Mutating a nanobody against a SecDF P1 head subdomain-containing protein

The target, a SecDF P1 head subdomain-containing protein from Alloalcanivorax: MWRCVWGILFAVSATATMAAEPNPVAKQGEAFRVSPACLASAEAGVEDQTGLPVLYIRLDGAGGELLHDFTASRVGHTMRLVDGSGEPLMASAPVIQSPLDRALMLTGFESRREAEAVAKRLRRGDGACGPL

The starting nanobody, numbered sequentially along its chain: QVQLQESGGGLVQAGGSLRLSCTVSGRIIDIIYMGWFRQAAGKGREFVAAMSTRSGKTYHTDSVKGRFTISKDSAKNTMYLQMNSLKPEDTAVYYCAHELQSLSDSGLGLSFNWGQGTQVTVSS

Modelled complex:
Amino acid sequence: MWRCVWGILFAVSATATMAAEPNPVAKQGEAFRVSPACLASAEAGVEDQTGLPVLYIRLDGAGGELLHDFTASRVGHTMRLVDGSGEPLMASAPVIQSPLDRALMLTGFESRREAEAVAKRLRRGDGACGPL
Amino acid sequence: QVQLQESGGGLVQAGGSLRLSCTVSGRIIDIIYMGWFRQAAGKGREFVAAMSTRSGKTYHTDSVKGRFTISKDSAKNTMYLQMNSLKPEDTAVYYCAHELQSLSDSGLGLSFNWGQGTQVTVSS
Repeated sequence: MWRCVWGILFAVSATATMAAEPNPVAKQGEAFRVSPACLASAEAGVEDQTGLPVLYIRLDGAGGELLHDFTASRVGHTMRLVDGSGEPLMASAPVIQSPLDRALMLTGFESRREAEAVAKRLRRGDGACGPL
Repeated sequence: QVQLQESGGGLVQAGGSLRLSCTVSGRIIDIIYMGWFRQAAGKGREFVAAMSTRSGKTYHTDSVKGRFTISKDSAKNTMYLQMNSLKPEDTAVYYCAHELQSLSDSGLGLSFNWGQGTQVTVSS
């Protein structure tokens, strides 16, 4: 008759060594929302010289001032335009070359239909315009 | 960034053909459109043709439609402009150009980046 009495192995606690992740402040601080709150118009079109598809966006006066203040302090940095749900309008984050105002042109669409789909998202979005 | 190298310019008789090449290097994934512009002596730079890098859809100015064909070889990162039925009026410096997805003031229009150019001379 074998009596098995007690082996307590204290398992070494699985301390998950969690490296502190870098704060993604650059991504959070570089987004600007455009929504009906500041949208005067959004229209798909073509660029006159090339016939390439583009999206023309016009902000209202307040939206233009917010965008100008945002971009004027960030020349040489990247930014993202987002819709009311936070969805990017562009696949990339362009470098801010100069301060922007209320009359904008977005490029890089495959068609006017693609540009119009983004225009419709902007016209139906929610939330305040400005930096996130 | 993106670097462009044009080649294939030269002297050709009217009615002849020439093929221009543009080799592309650097951050190619960021390029949305590749194309060609030209500038005749004493004139502004004008659009000739462009291609979407994603779909291959092409655009041509009216004066070159049916004579010029833009194409690419993705394995070589090279874009071509095949120029057939050349006319003396096609004489210009031809620039390979690219456009990234961009956001700009709508008053500025599209902003292409281009190479140093290659001379095409069509003699009568």

All structures and binding effects here were computed, and none were measured.

Trial 1. L110T replaced a CDR3 leucine that lay against target E47, T50, L52, M105 and T107. It left the nanobody a stronger predicted binder and became the working design. The threonine hydrogen-bonded to target E47, so a small hydroxyl probably suited that acidic neighbor better than a greasy side chain.

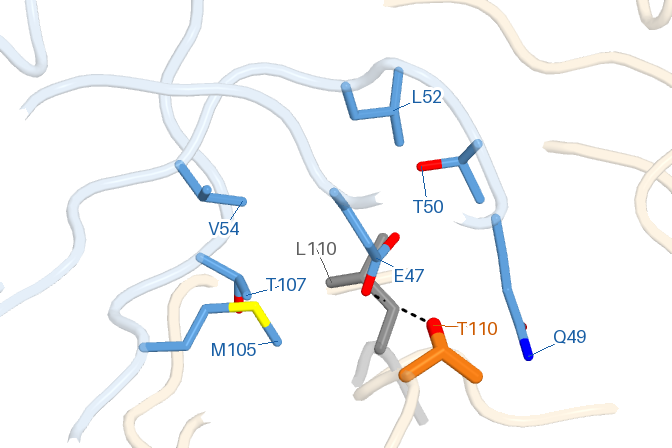
L110T near target E47, T50 and L52, with the old side chain gray, the new one orange and target residues blue. In every panel, a dashed line is a polar contact in that particular model; some don't hold up in repeat predictions, and the text doesn't count them.

Trial 2. L103Q changed a CDR3 leucine nestled among target L81, L100, L104 and L106. Binding was expected to fall sharply relative to the working design, which stayed. No reliable pose emerged, but a polar amide would plausibly fit poorly among leucines.

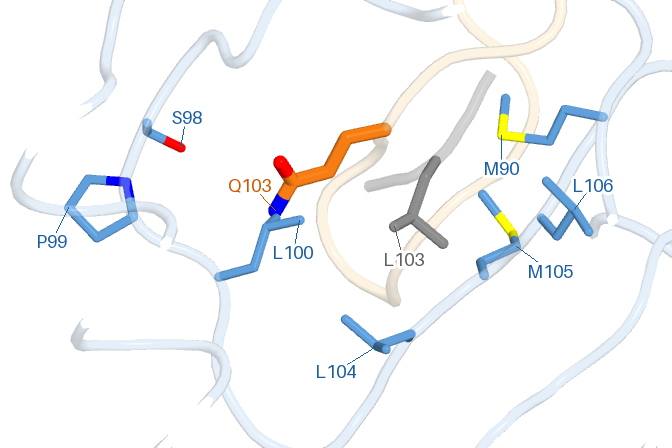
L103Q, overlaid on the earlier pose, near target L100, L104 and L106.

Trial 3. Q101N shortened a CDR3 glutamine resting on target M90. The variant was predicted to lose much affinity and was dropped. The asparagine instead touched target P94 and hydrogen-bonded to S92 and the V95 backbone. Those bonds apparently could not replace the longer side chain's fit against the methionine.

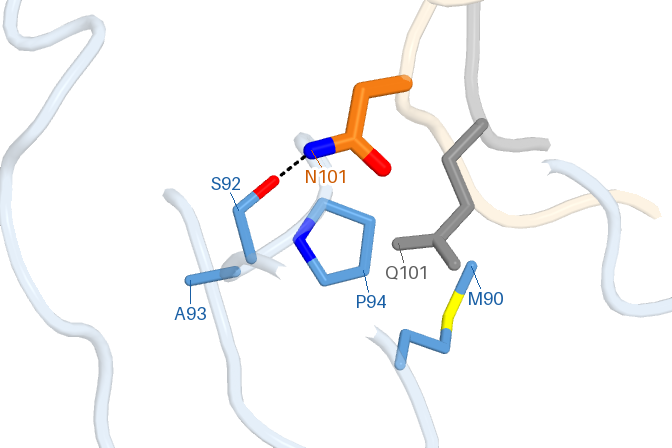
Q101N near target M90, S92 and P94, with the old binder overlaid on the new pose.

Trial 4. S52D replaced a CDR2 serine hydrogen-bonded to target E110, and G109F a CDR3 glycine that grazed target E47. Modelling suggested far poorer binding, and neither was kept. Without a dependable pose, the cause remained open: the aspartate may have repelled target E110, or the ring may have lacked room.

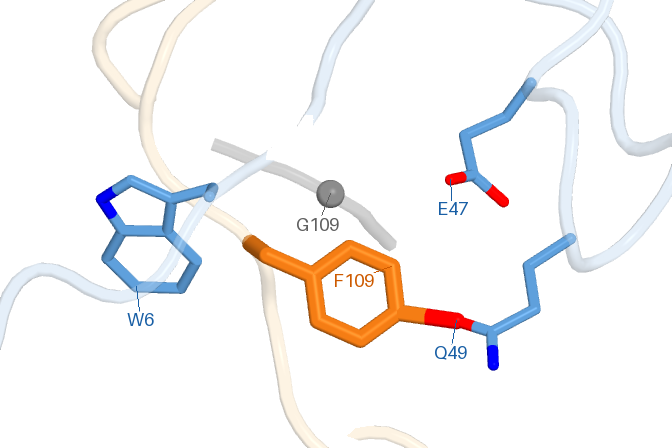
G109F near target E47 and Q49.

Trial 5. S102D and S111T changed two CDR3 serines, both hydrogen-bonded to target T107. The pair left the nanobody a weaker predicted binder and was discarded. Binder D102 kept its backbone bonds but lost the side-chain bond, while T111 still bonded to target T107. Placing a charge against that strand may have been costly, though neither mutation was tested alone.

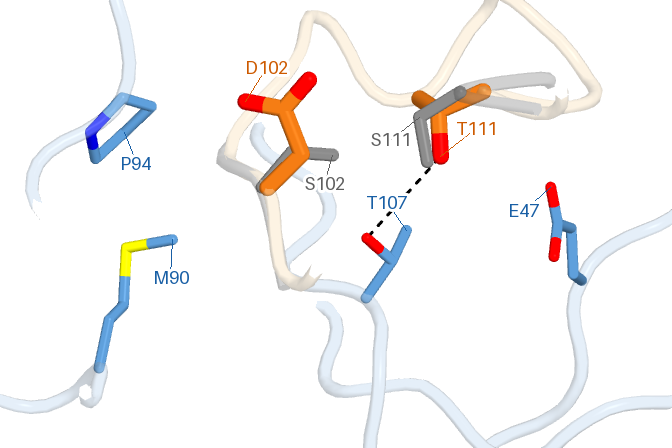
S102D and S111T near target E47, M90 and T107.

Trial 6. L108G removed a CDR3 side chain with no steady target contact. Binding was expected to decrease, so the working design stood. The glycine made no lasting contact either, but binder T110 and S106 lost hydrogen bonds to target E47 and A103. Glycine's flexibility may have loosened the loop.

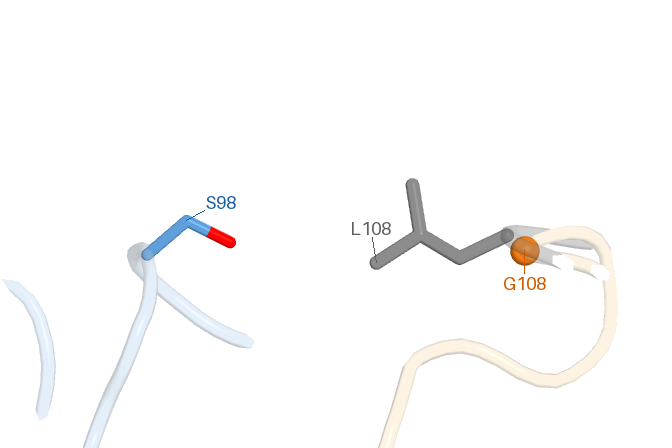
L108G near target S98.

Trial 7. In CDR3, S102A replaced a serine hydrogen-bonded to target T107, and D105P an aspartate close to target D101. The variant was predicted to gain affinity and became the working design. The alanine kept the backbone bonds and touched target Q97, while the proline lay against target L100. Relieved charge repulsion or a stiffer loop could have helped, but the credit belonged to the pair.

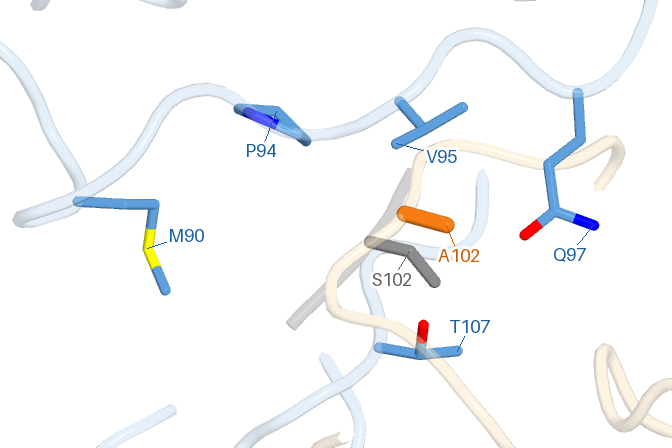
S102A near target V95, Q97 and T107.

Trial 8. S104V changed a CDR3 serine whose backbone paired with target M105. The calculation suggested better binding, and this became the working design. Valine kept the pairing and added side-chain contact with the methionine. Its compact, branched shape favors extended strands, which probably suited this position.

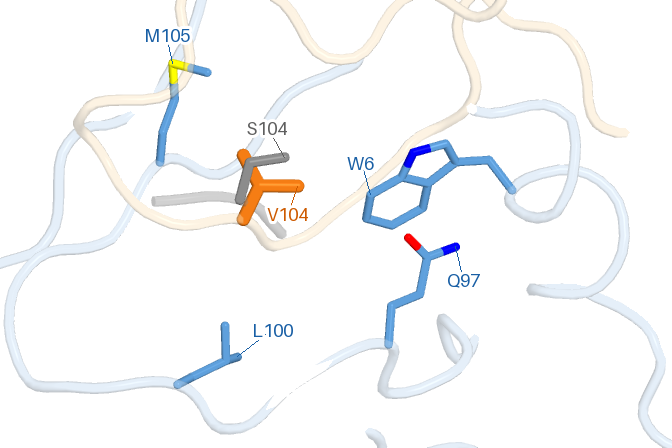
S104V near target L100 and M105.

Trial 9. V104L enlarged that valine against target M105. It left the nanobody a much weaker predicted binder, so valine stayed. Leucine made the same kinds of contact, but binder L100 lost its backbone bond to target T107, and binder S106 left target Y56. The longer side chain may have pushed the loop out of place.

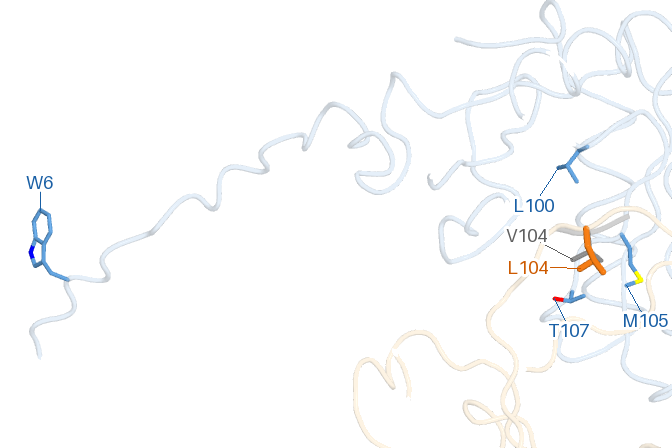
V104L near target M105 and T107.

Trial 10. L108N replaced the CDR3 leucine that now brushed target M105. Binding was expected to stay about level, and the mutation was not adopted. Asparagine only skimmed target Q49 and M105. Together with the glycine result, this suggested that having a side chain here mattered more than its being hydrophobic.

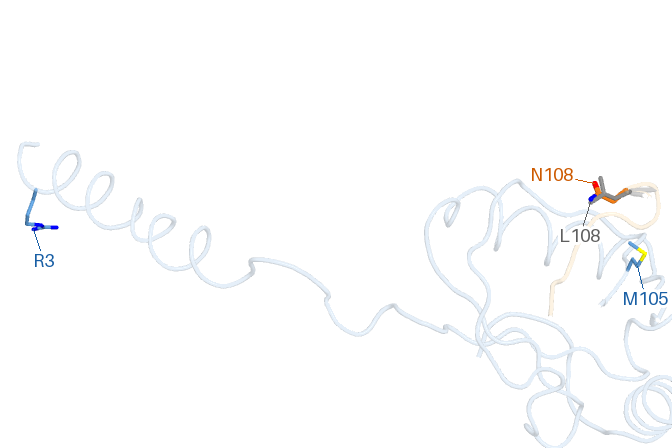
L108N near target R3 and M105.

Trial 11. In CDR3, S106Y enlarged a serine against target Y56, A103 and L104, and G109S changed a glycine backbone-bonded to target D48 and Q49. The variant was predicted to lose affinity and was set aside. Tyrosine kept the same partners, while binder S109 bonded to target Q49 but not D48. That lost bond or the ring's bulk could have been responsible.

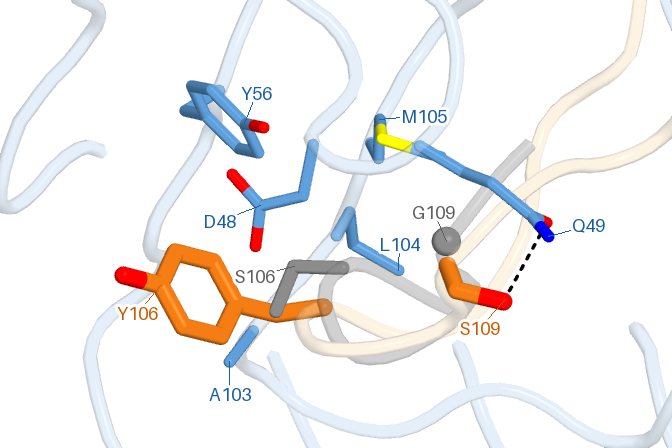
S106Y and G109S near target D48, Q49, Y56 and A103.

Trial 12. L100S changed a CDR3 leucine whose backbone bonded to target T107, and G109Q the glycine bonded to target D48 and Q49. Modelling suggested essentially unchanged binding, and neither was kept. Binder S100 retained its bond. Binder Q109 lost target D48, but framework F37 and R45 gained contacts with target Q49, perhaps compensating.

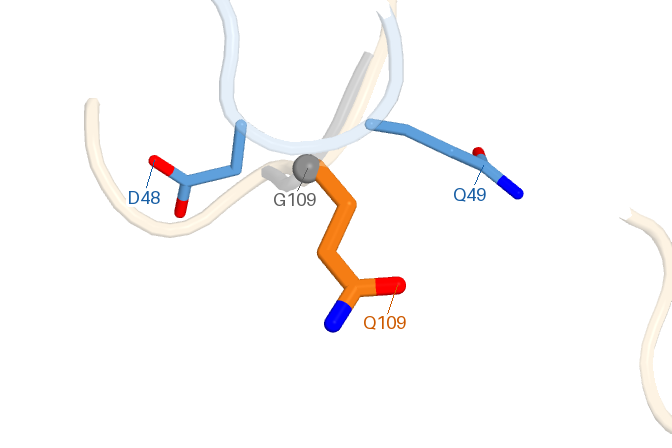
G109Q near target D48 and Q49.

Trial 13. R27H changed a CDR1 arginine with no lasting target contact. It left the nanobody about an equally good predicted binder, and the working design stood. Histidine also formed no steady contact, which probably explained the indifference.

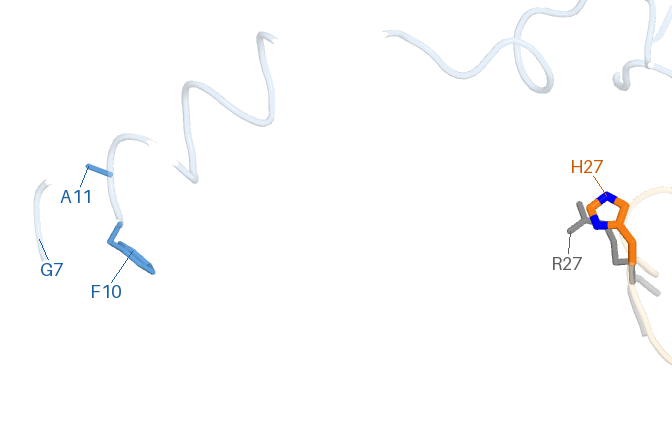
R27H near target G7, F10 and A11.

Trial 14. N113Y replaced a CDR3 asparagine that had no regular partner on the target. Binding was expected to remain about level, so asparagine stayed. Tyrosine reached target Q97 with a hydrogen bond, but such a bond may have done little more than replace one to water.

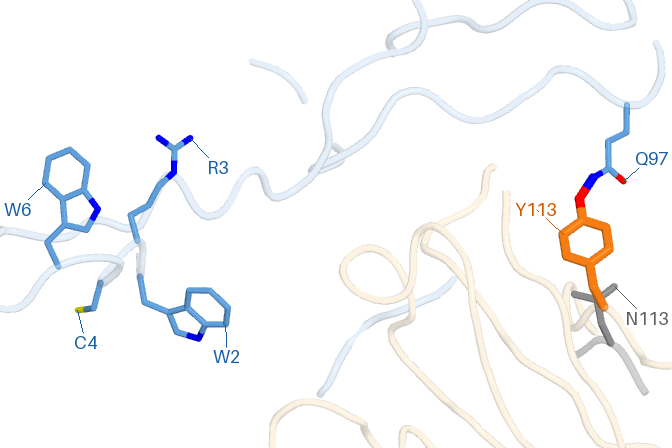
N113Y near target W6 and Q97.

Trial 15. E99N neutralized a CDR3 glutamate close to the like charge of target E47. The variant was predicted to lose much affinity and was rejected. Asparagine made only glancing contact with target T107 and G108, while binder G109 and T110 lost contacts with target Q49 and E47. The glutamate may have supported the loop's shape, outweighing any repulsion.

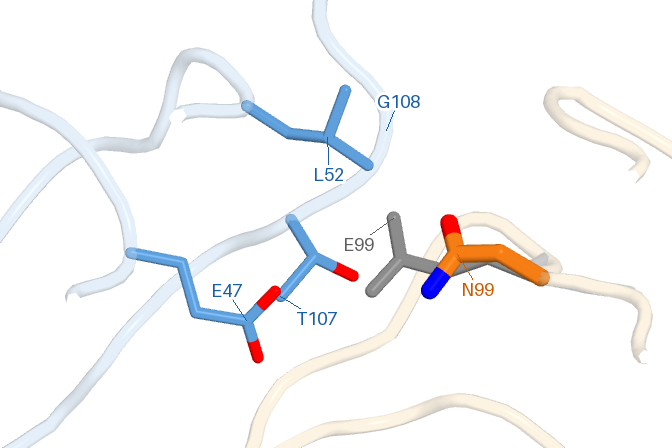
E99N near target E47, T107 and G108.

Trial 16. A50I enlarged a CDR2 alanine that grazed target L52, and L100T changed the CDR3 leucine backbone-bonded to target T107. The calculation suggested about the same binding, and neither was carried forward. Isoleucine settled against target T50 and L52 without evident benefit. Threonine kept the backbone bond, as serine had, so that side chain seemed to matter little.

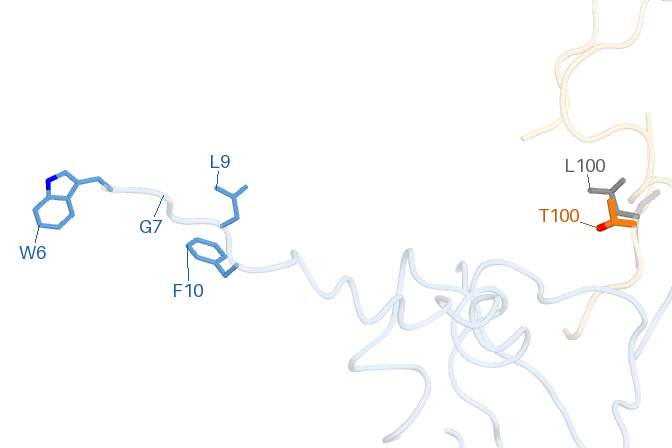
L100T near target W6, L9 and F10.

Trial 17. R54H replaced a CDR2 arginine that by now scarcely reached target E110. It left predicted binding about as good as before and was not adopted. Histidine's contact was equally faint. The arginine's salt bridges in the starting design had already gone, so there was probably little to lose.

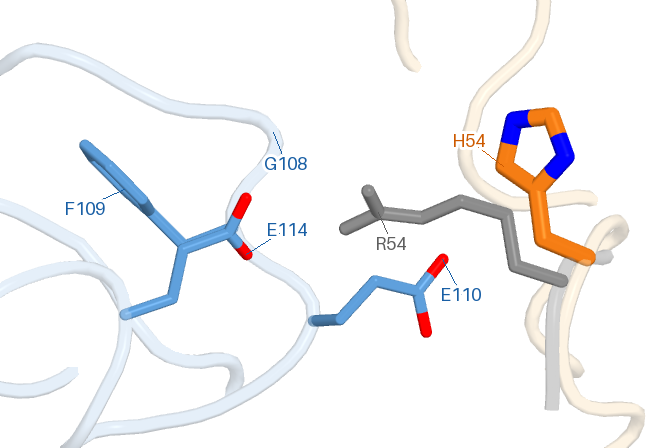
R54H near target E110 and E114.

The best design was the one from trial 8, carrying S102A, S104V, D105P and L110T. It was predicted to bind far better than the start, with a confidently modelled interface.

Its sequence: QVQLQESGGGLVQAGGSLRLSCTVSGRIIDIIYMGWFRQAAGKGREFVAAMSTRSGKTYHTDSVKGRFTISKDSAKNTMYLQMNSLKPEDTAVYYCAHELQALVPSGLGTSFNWGQGTQVTVSS

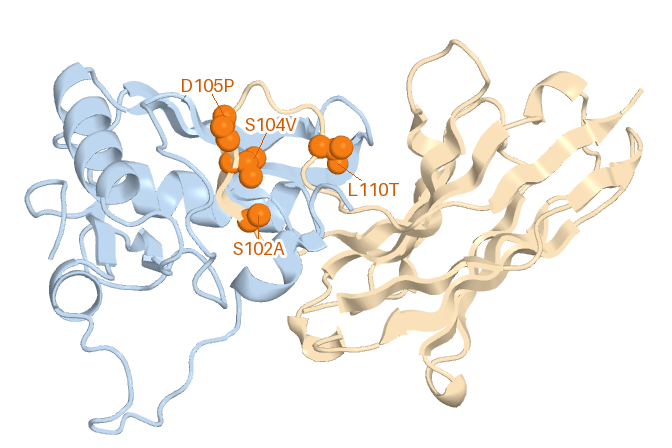
The final complex, with the target pale blue, the binder pale orange and side chains differing from the start as orange spheres.

What the predictions favored was a CDR3 paired through its backbone with the target strand from A103 to T107. On the binder, they favored a hydrophobic leucine at 103 for the target's leucine cluster, a glutamine at 101 long enough to lie on target M90, and a compact valine at 104 against target M105. They also favored alanine at 102 together with proline at 105, and a small hydroxyl at 110 for target E47. Around this core, binder Y33, F37, F47, Y59 and F112 covered target T50 and L52, while binder S52 and S55 hydrogen-bonded to target E110, though none was varied alone.

The predictions argued against a polar residue at binder position 103, asparagine at 99 or 101, leucine at 104 and glycine at 108. Aspartate at 52 or 102 and aromatic rings at 106 or 109 were suspect, but appeared only in paired mutations. Binder positions 27, 50, 54, 100 and 113 tolerated the changes tried, with no predicted gain.